Reading edits to a minibinder against a PemK/MazF family toxin

The target, a bacterial type II toxin-antitoxin system PemK/MazF family toxin: MILPIQIVLASLKAGAVIRMNTVFPDGSSAIKRLIVLTNKNEELVLALTTTSNINSPKRDYGKEDIFIKANSEKAFNLDTYIQLNRVIPINTEKIKIDYHQHELIILGEISVHLLEQVYQSIEKSELIEQKFISLILEEKIK

The starting binder, 63 residues long: NFVPMKYNEKQKKKLLPLFREEIRKKEAILASEEYKYMSKKEQQKVIDDRKELMSYYNAIKNQ

The site on the target includes the N-terminal M1, L3 and P4, a helical stretch from Q6 to S11, the loop residues K13 and E42, and strand residues A16 and I106 to E109. The binder lays its opening loop across the target's S11, K13 and strands. Its first helix runs along the target's P4, I7 and A10, and its third helix meets the target's M1 and L3.

All structures and binding outcomes here are computer predictions, not measurements. Each variant is made from the current lead, the best design so far, and compared with it. Edits always name binder residues.

With K6H/F19Y, the modelled complex seems about as tightly bound as the starting design. Binder K6 hydrogen-bonds to the target's K13 and E109 through its backbone, and histidine keeps those bonds, as one might expect when only the side chain changes. In the first helix, Y19 rests on the target's I7 just as F19 does. Nearby contacts shift a little, and neither edit is kept.

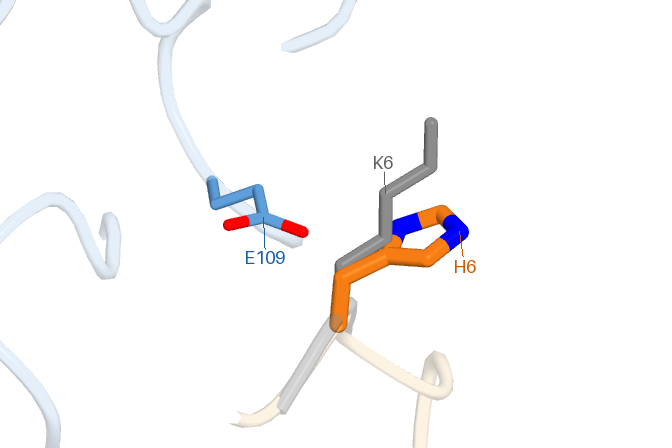
K6H beside target E109, with the old side chain in gray, the new one in orange and the target's residues in blue. Only one of the repeated predictions is pictured each time, with dashes for its possible hydrogen bonds; a bond that most other predictions lack is treated as absent in the text.

According to the prediction, the V3I/P17K variant binds better than the current lead. Binder V3 only grazes the target's I106 and G108, whereas the longer isoleucine settles against target L107. Binder Y7 also gains a hydrogen bond to the backbone of target S11. Position 17, in the first helix, has no lasting target contact as either residue. Extra hydrophobic reach toward the strand is a plausible explanation, but removing a proline could also steady the helix, so the credit cannot be divided. This variant becomes the current lead.

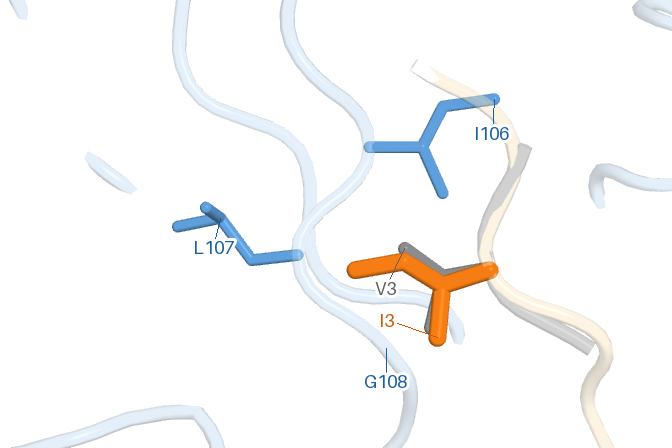
V3I with target I106, L107 and G108.

Think of M5A/L15M as a large downgrade to predicted binding. In the binder's loop, M5 spans the target's K13, A16, G108 and E109, and the short alanine retains only E109. In the first helix, M15 still covers target A10 and S11 as leucine does. The binder's N1 and I3 gain backbone hydrogen bonds to target I106, but its Y7 loses hold of target S11. The space vacated by M5 may be the main cost, though the edit at 15 could contribute. Both are dropped.

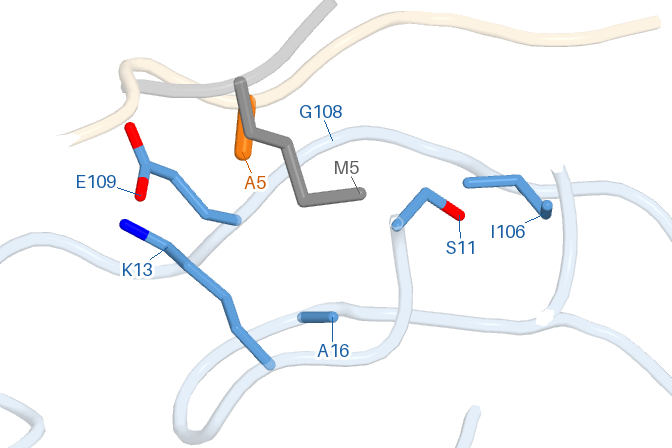
M5A with target S11, K13, A16, I106, G108 and E109.

With M54K, the complex seems just as tightly bound in the model. This position in the third helix makes no stable contact with the target before or after, which probably explains why a charge can replace a hydrophobic side chain here. The current lead stays.

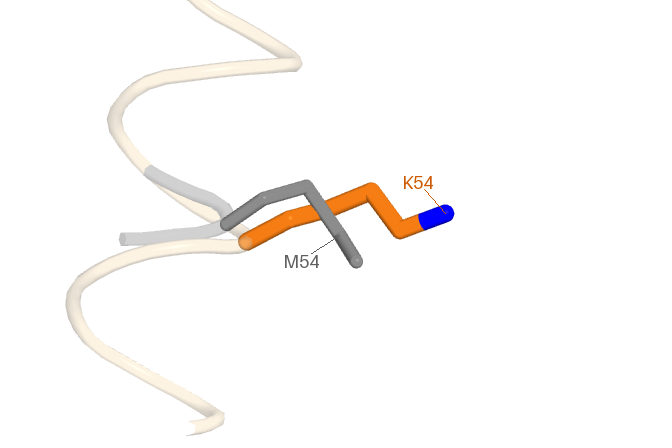
M54K, with no target residue near enough to draw.

The L15E variant is predicted to bind far worse than the current lead. Binder L15 lies against the target's A10 and S11, and with glutamate the model finds no reliable way to place the binder at all. The likely reason is that burying a carboxylate costs it its surrounding water, and these small, uncharged target residues offer little in return. Because the edit comes alone, it shows directly that position 15 matters. Leucine stays.

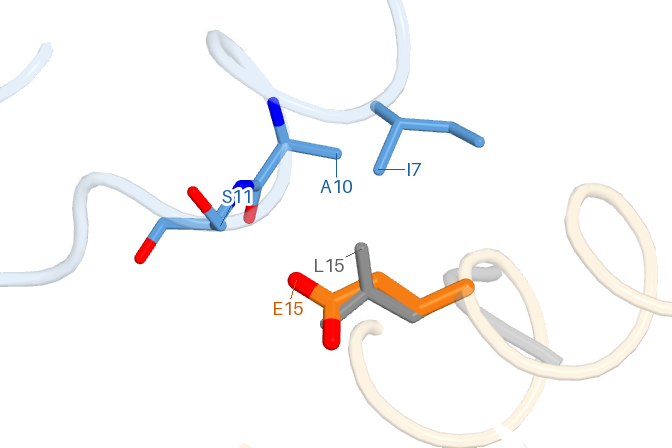
L15E laid onto the earlier design's pose, with target I7, A10 and S11.

Think of I29L as a neutral edit for predicted binding. It exchanges similar hydrophobic side chains in the first helix, and neither maintains contact with the target. It is not carried forward.

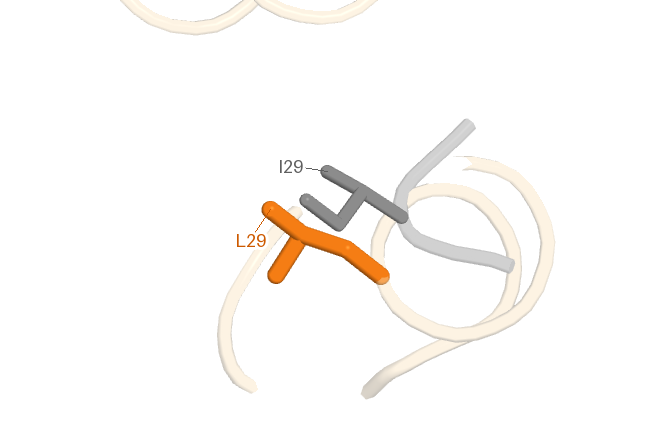
I29L, with no target residue within drawing range.

With P4I/Y37K, the modelled complex seems more tightly bound. Neither position, 4 in the loop or 37 in the second helix, holds a target contact before or after. The visible change is that binder F2 now also touches target I7. Replacing proline may let the loop settle differently, but the contacts do not establish a cause or say which edit helps. Both join the current lead.

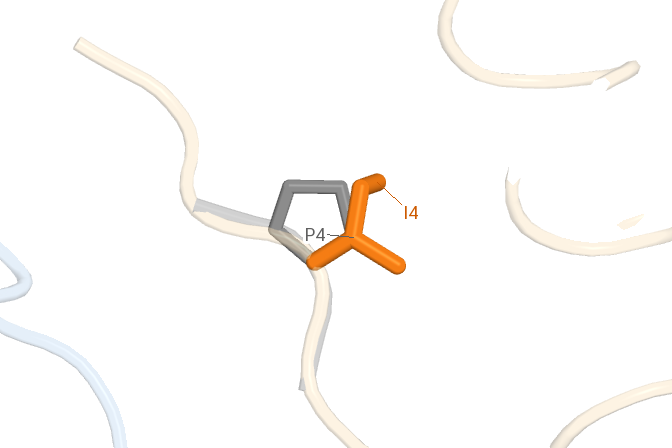
P4I, with no target residue close enough to show.

According to the prediction, the L53V variant binds much like the current lead. In the third helix, the smaller valine still sits against the target's M1, while neighbouring binder E52 loses its hydrogen bond to that residue's backbone. This suggests some slack at this edge of the interface. The edit is not kept.

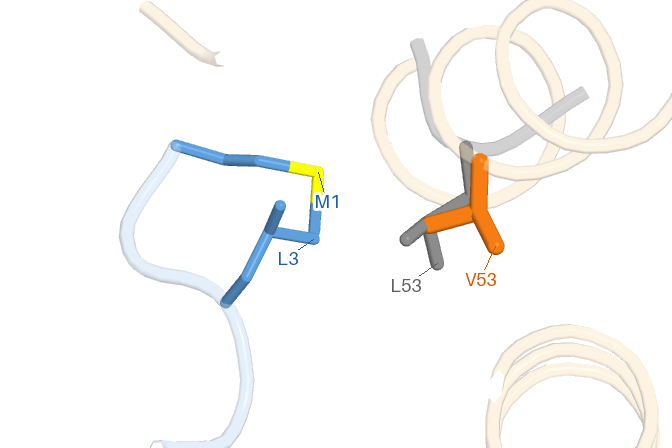
L53V with target M1 and L3.

F2M also counts as neutral for predicted binding. Binder F2 lies on the target's L3, I7 and S11. Methionine keeps L3 and S11 but gives up I7, and binder F19 loses touch with target L3. A flexible hydrophobic chain apparently serves here about as well as a ring. The current lead keeps F2.

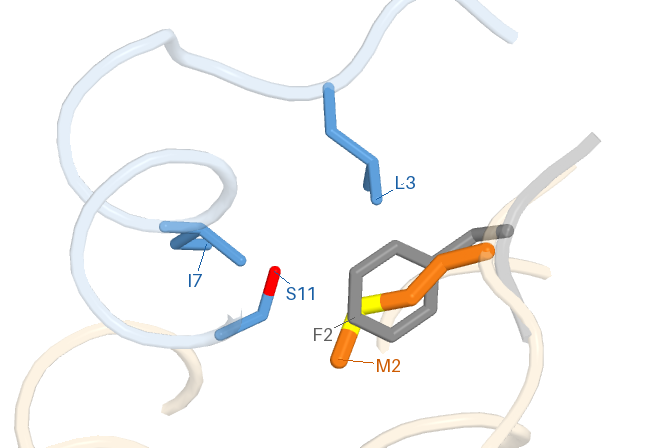
F2M with target L3, I7 and S11.

With K6E/Y7F, the complex seems much more loosely bound in the model. Binder E6 preserves the backbone hydrogen bonds to target K13 and E109, and F7 still rests on target S11 and K13. Elsewhere, binder M5 trades target K13 for S11, and binder L15 loses S11. These modest shifts hardly explain so large a drop. Glutamate may be repelled by target E109, a problem the earlier histidine would not have, and phenylalanine lacks the hydroxyl that tyrosine can offer the S11 backbone. Either could matter, and both edits are dropped.

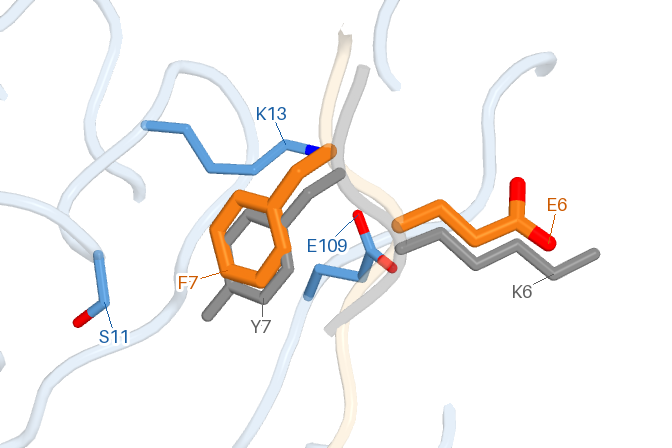
K6E/Y7F with target S11, K13 and E109.

The M5Y/L15I variant is predicted to bind far worse than the current lead. Compared with methionine, tyrosine at 5 adds the target's S11 and I106 but loses its K13. Binder I15 keeps target A10 and S11, yet binder Y7 comes away from target K13 and binder K14 from target A10. A rigid ring at 5 or a side chain that branches near the backbone at 15 may displace its neighbours, and the pair does not tell us which. Neither is kept.

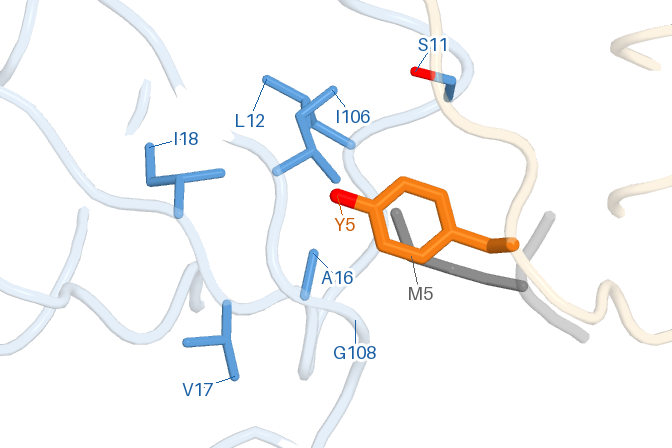
M5Y with nearby target residues including S11, A16, I106 and G108.

Think of L18P/L53F as a large downgrade to predicted binding. Binder L18 normally covers the target's Q6 and I7, and binder L53 its M1, but this variant has no dependable bound arrangement. Proline shortens the side chain at 18 and removes a backbone hydrogen-bond donor within the helix, making it the natural suspect. Still, tolerance of valine at 53 does not mean there is room for phenylalanine. The current lead stands.

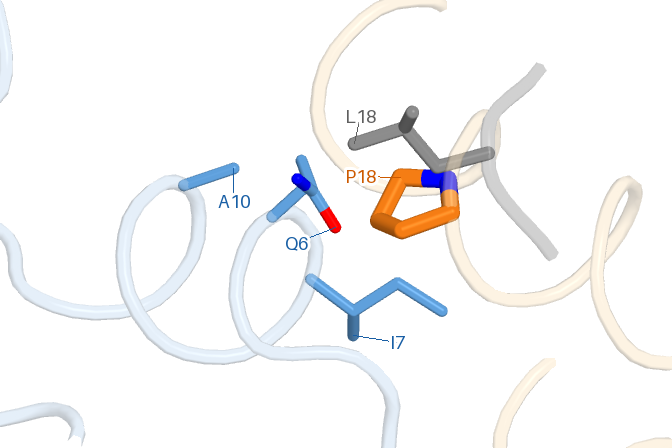
L18P laid onto the earlier design's pose, with target Q6, I7 and A10.

With M5F/Q43R, the modelled complex seems more loosely bound. Phenylalanine at 5 keeps all of methionine's partners and adds the target's S11 and I106, while position 43 in the third helix stays clear of the target. However, the salt bridge between binder K14 and target E42 disappears. The ring may shift the binder enough to break it, although Q43R cannot be excluded. Touching more of the target does not guarantee a better fit. Both edits are set aside.

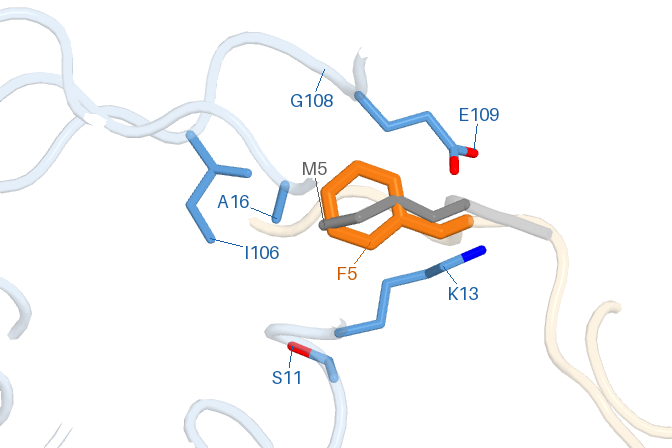
M5F with target S11, K13, A16, I106, G108 and E109.

According to the prediction, the N1Q/I29L variant binds about as well as the current lead. Both are conservative swaps, at the binder's tip and in its first helix, and neither position engages the target consistently before or after. Neither is carried forward.

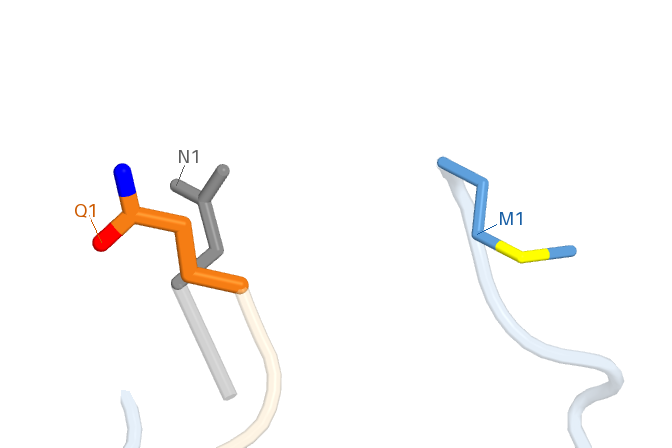
N1Q near target M1.

L15W/D49F amounts to a large downgrade to predicted binding. In the current lead, binder L15 meets the target's A10 and S11, and D49 in the third helix meets its M1. With both replaced by aromatic rings, the model cannot settle on a bound position. Tryptophan is probably too bulky for the place leucine occupies against the target's helix, but D49F is never tried alone and may share the blame. Both are dropped.

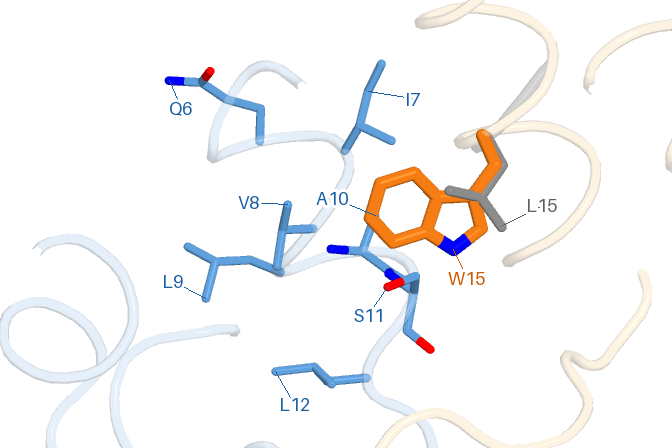
L15W laid onto the earlier design's pose, with the target stretch from Q6 to L12.

With F19Y, the complex seems more tightly bound in the model. Binder F19 touches the target's L3 and I7, and tyrosine keeps only I7. Meanwhile binder F2 leaves target I7 and picks up V8 and I106, and binder L15 loses target S11. No hydrogen bond to the target appears for the new hydroxyl, so the benefit may come from the repacking of F2. The same edit gave no gain alongside K6H in the starting design, which suggests that its value depends on the surrounding sequence. This variant becomes the current lead.

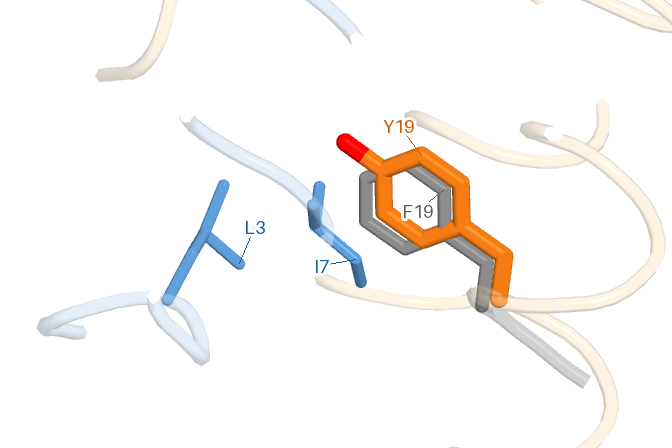
F19Y with target L3 and I7.

That lead is the best design overall. It carries V3I/P4I/P17K/F19Y/Y37K, has a confidently modelled interface and is predicted to bind far better than the start.

Its sequence: NFIIMKYNEKQKKKLLKLYREEIRKKEAILASEEYKKMSKKEQQKVIDDRKELMSYYNAIKNQ

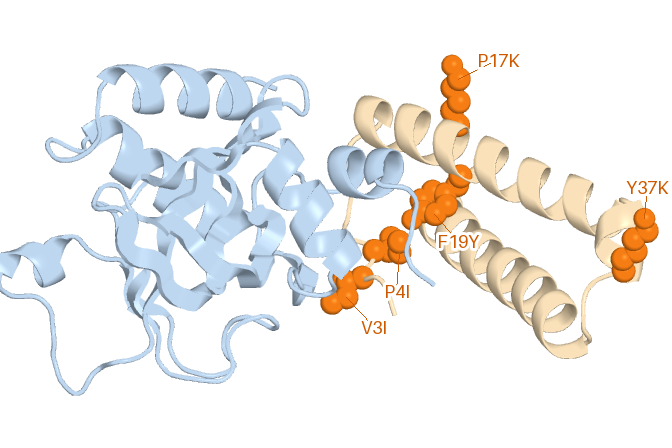
The whole final complex, with the target in pale blue, the binder in pale orange and the side chains that differ from the start as orange spheres.

The predictions favor a binder whose opening loop fits closely along the target's strands. That means a sizeable hydrophobic residue at 2, phenylalanine or methionine, over target L3 and S11, isoleucine at 3 against target L107, and flexible methionine at 5 among target K13, A16, G108 and E109. Position 6 contributes backbone hydrogen bonds, and the favored design keeps tyrosine at 7 to bond with the backbone of target S11.

In the first helix, they favor leucine at 15 over target A10, leucine at 18 over target Q6 and I7, tyrosine at 19 on target I7, and lysine at 14 paired with target E42. The third helix covers target M1 and L3 with D49, E52, L53 and Y56, and accepts the smaller valine at 53. The edits tried at 29 and 54, away from the target, make little difference.

The clearest thing to avoid is an acidic residue at 15, though every variant replacing that leucine is predicted to bind far worse. On the evidence of paired edits, the predictions also argue against alanine or a ring at 5, K6E with Y7F, proline at 18, and bulky rings at 49 or 53.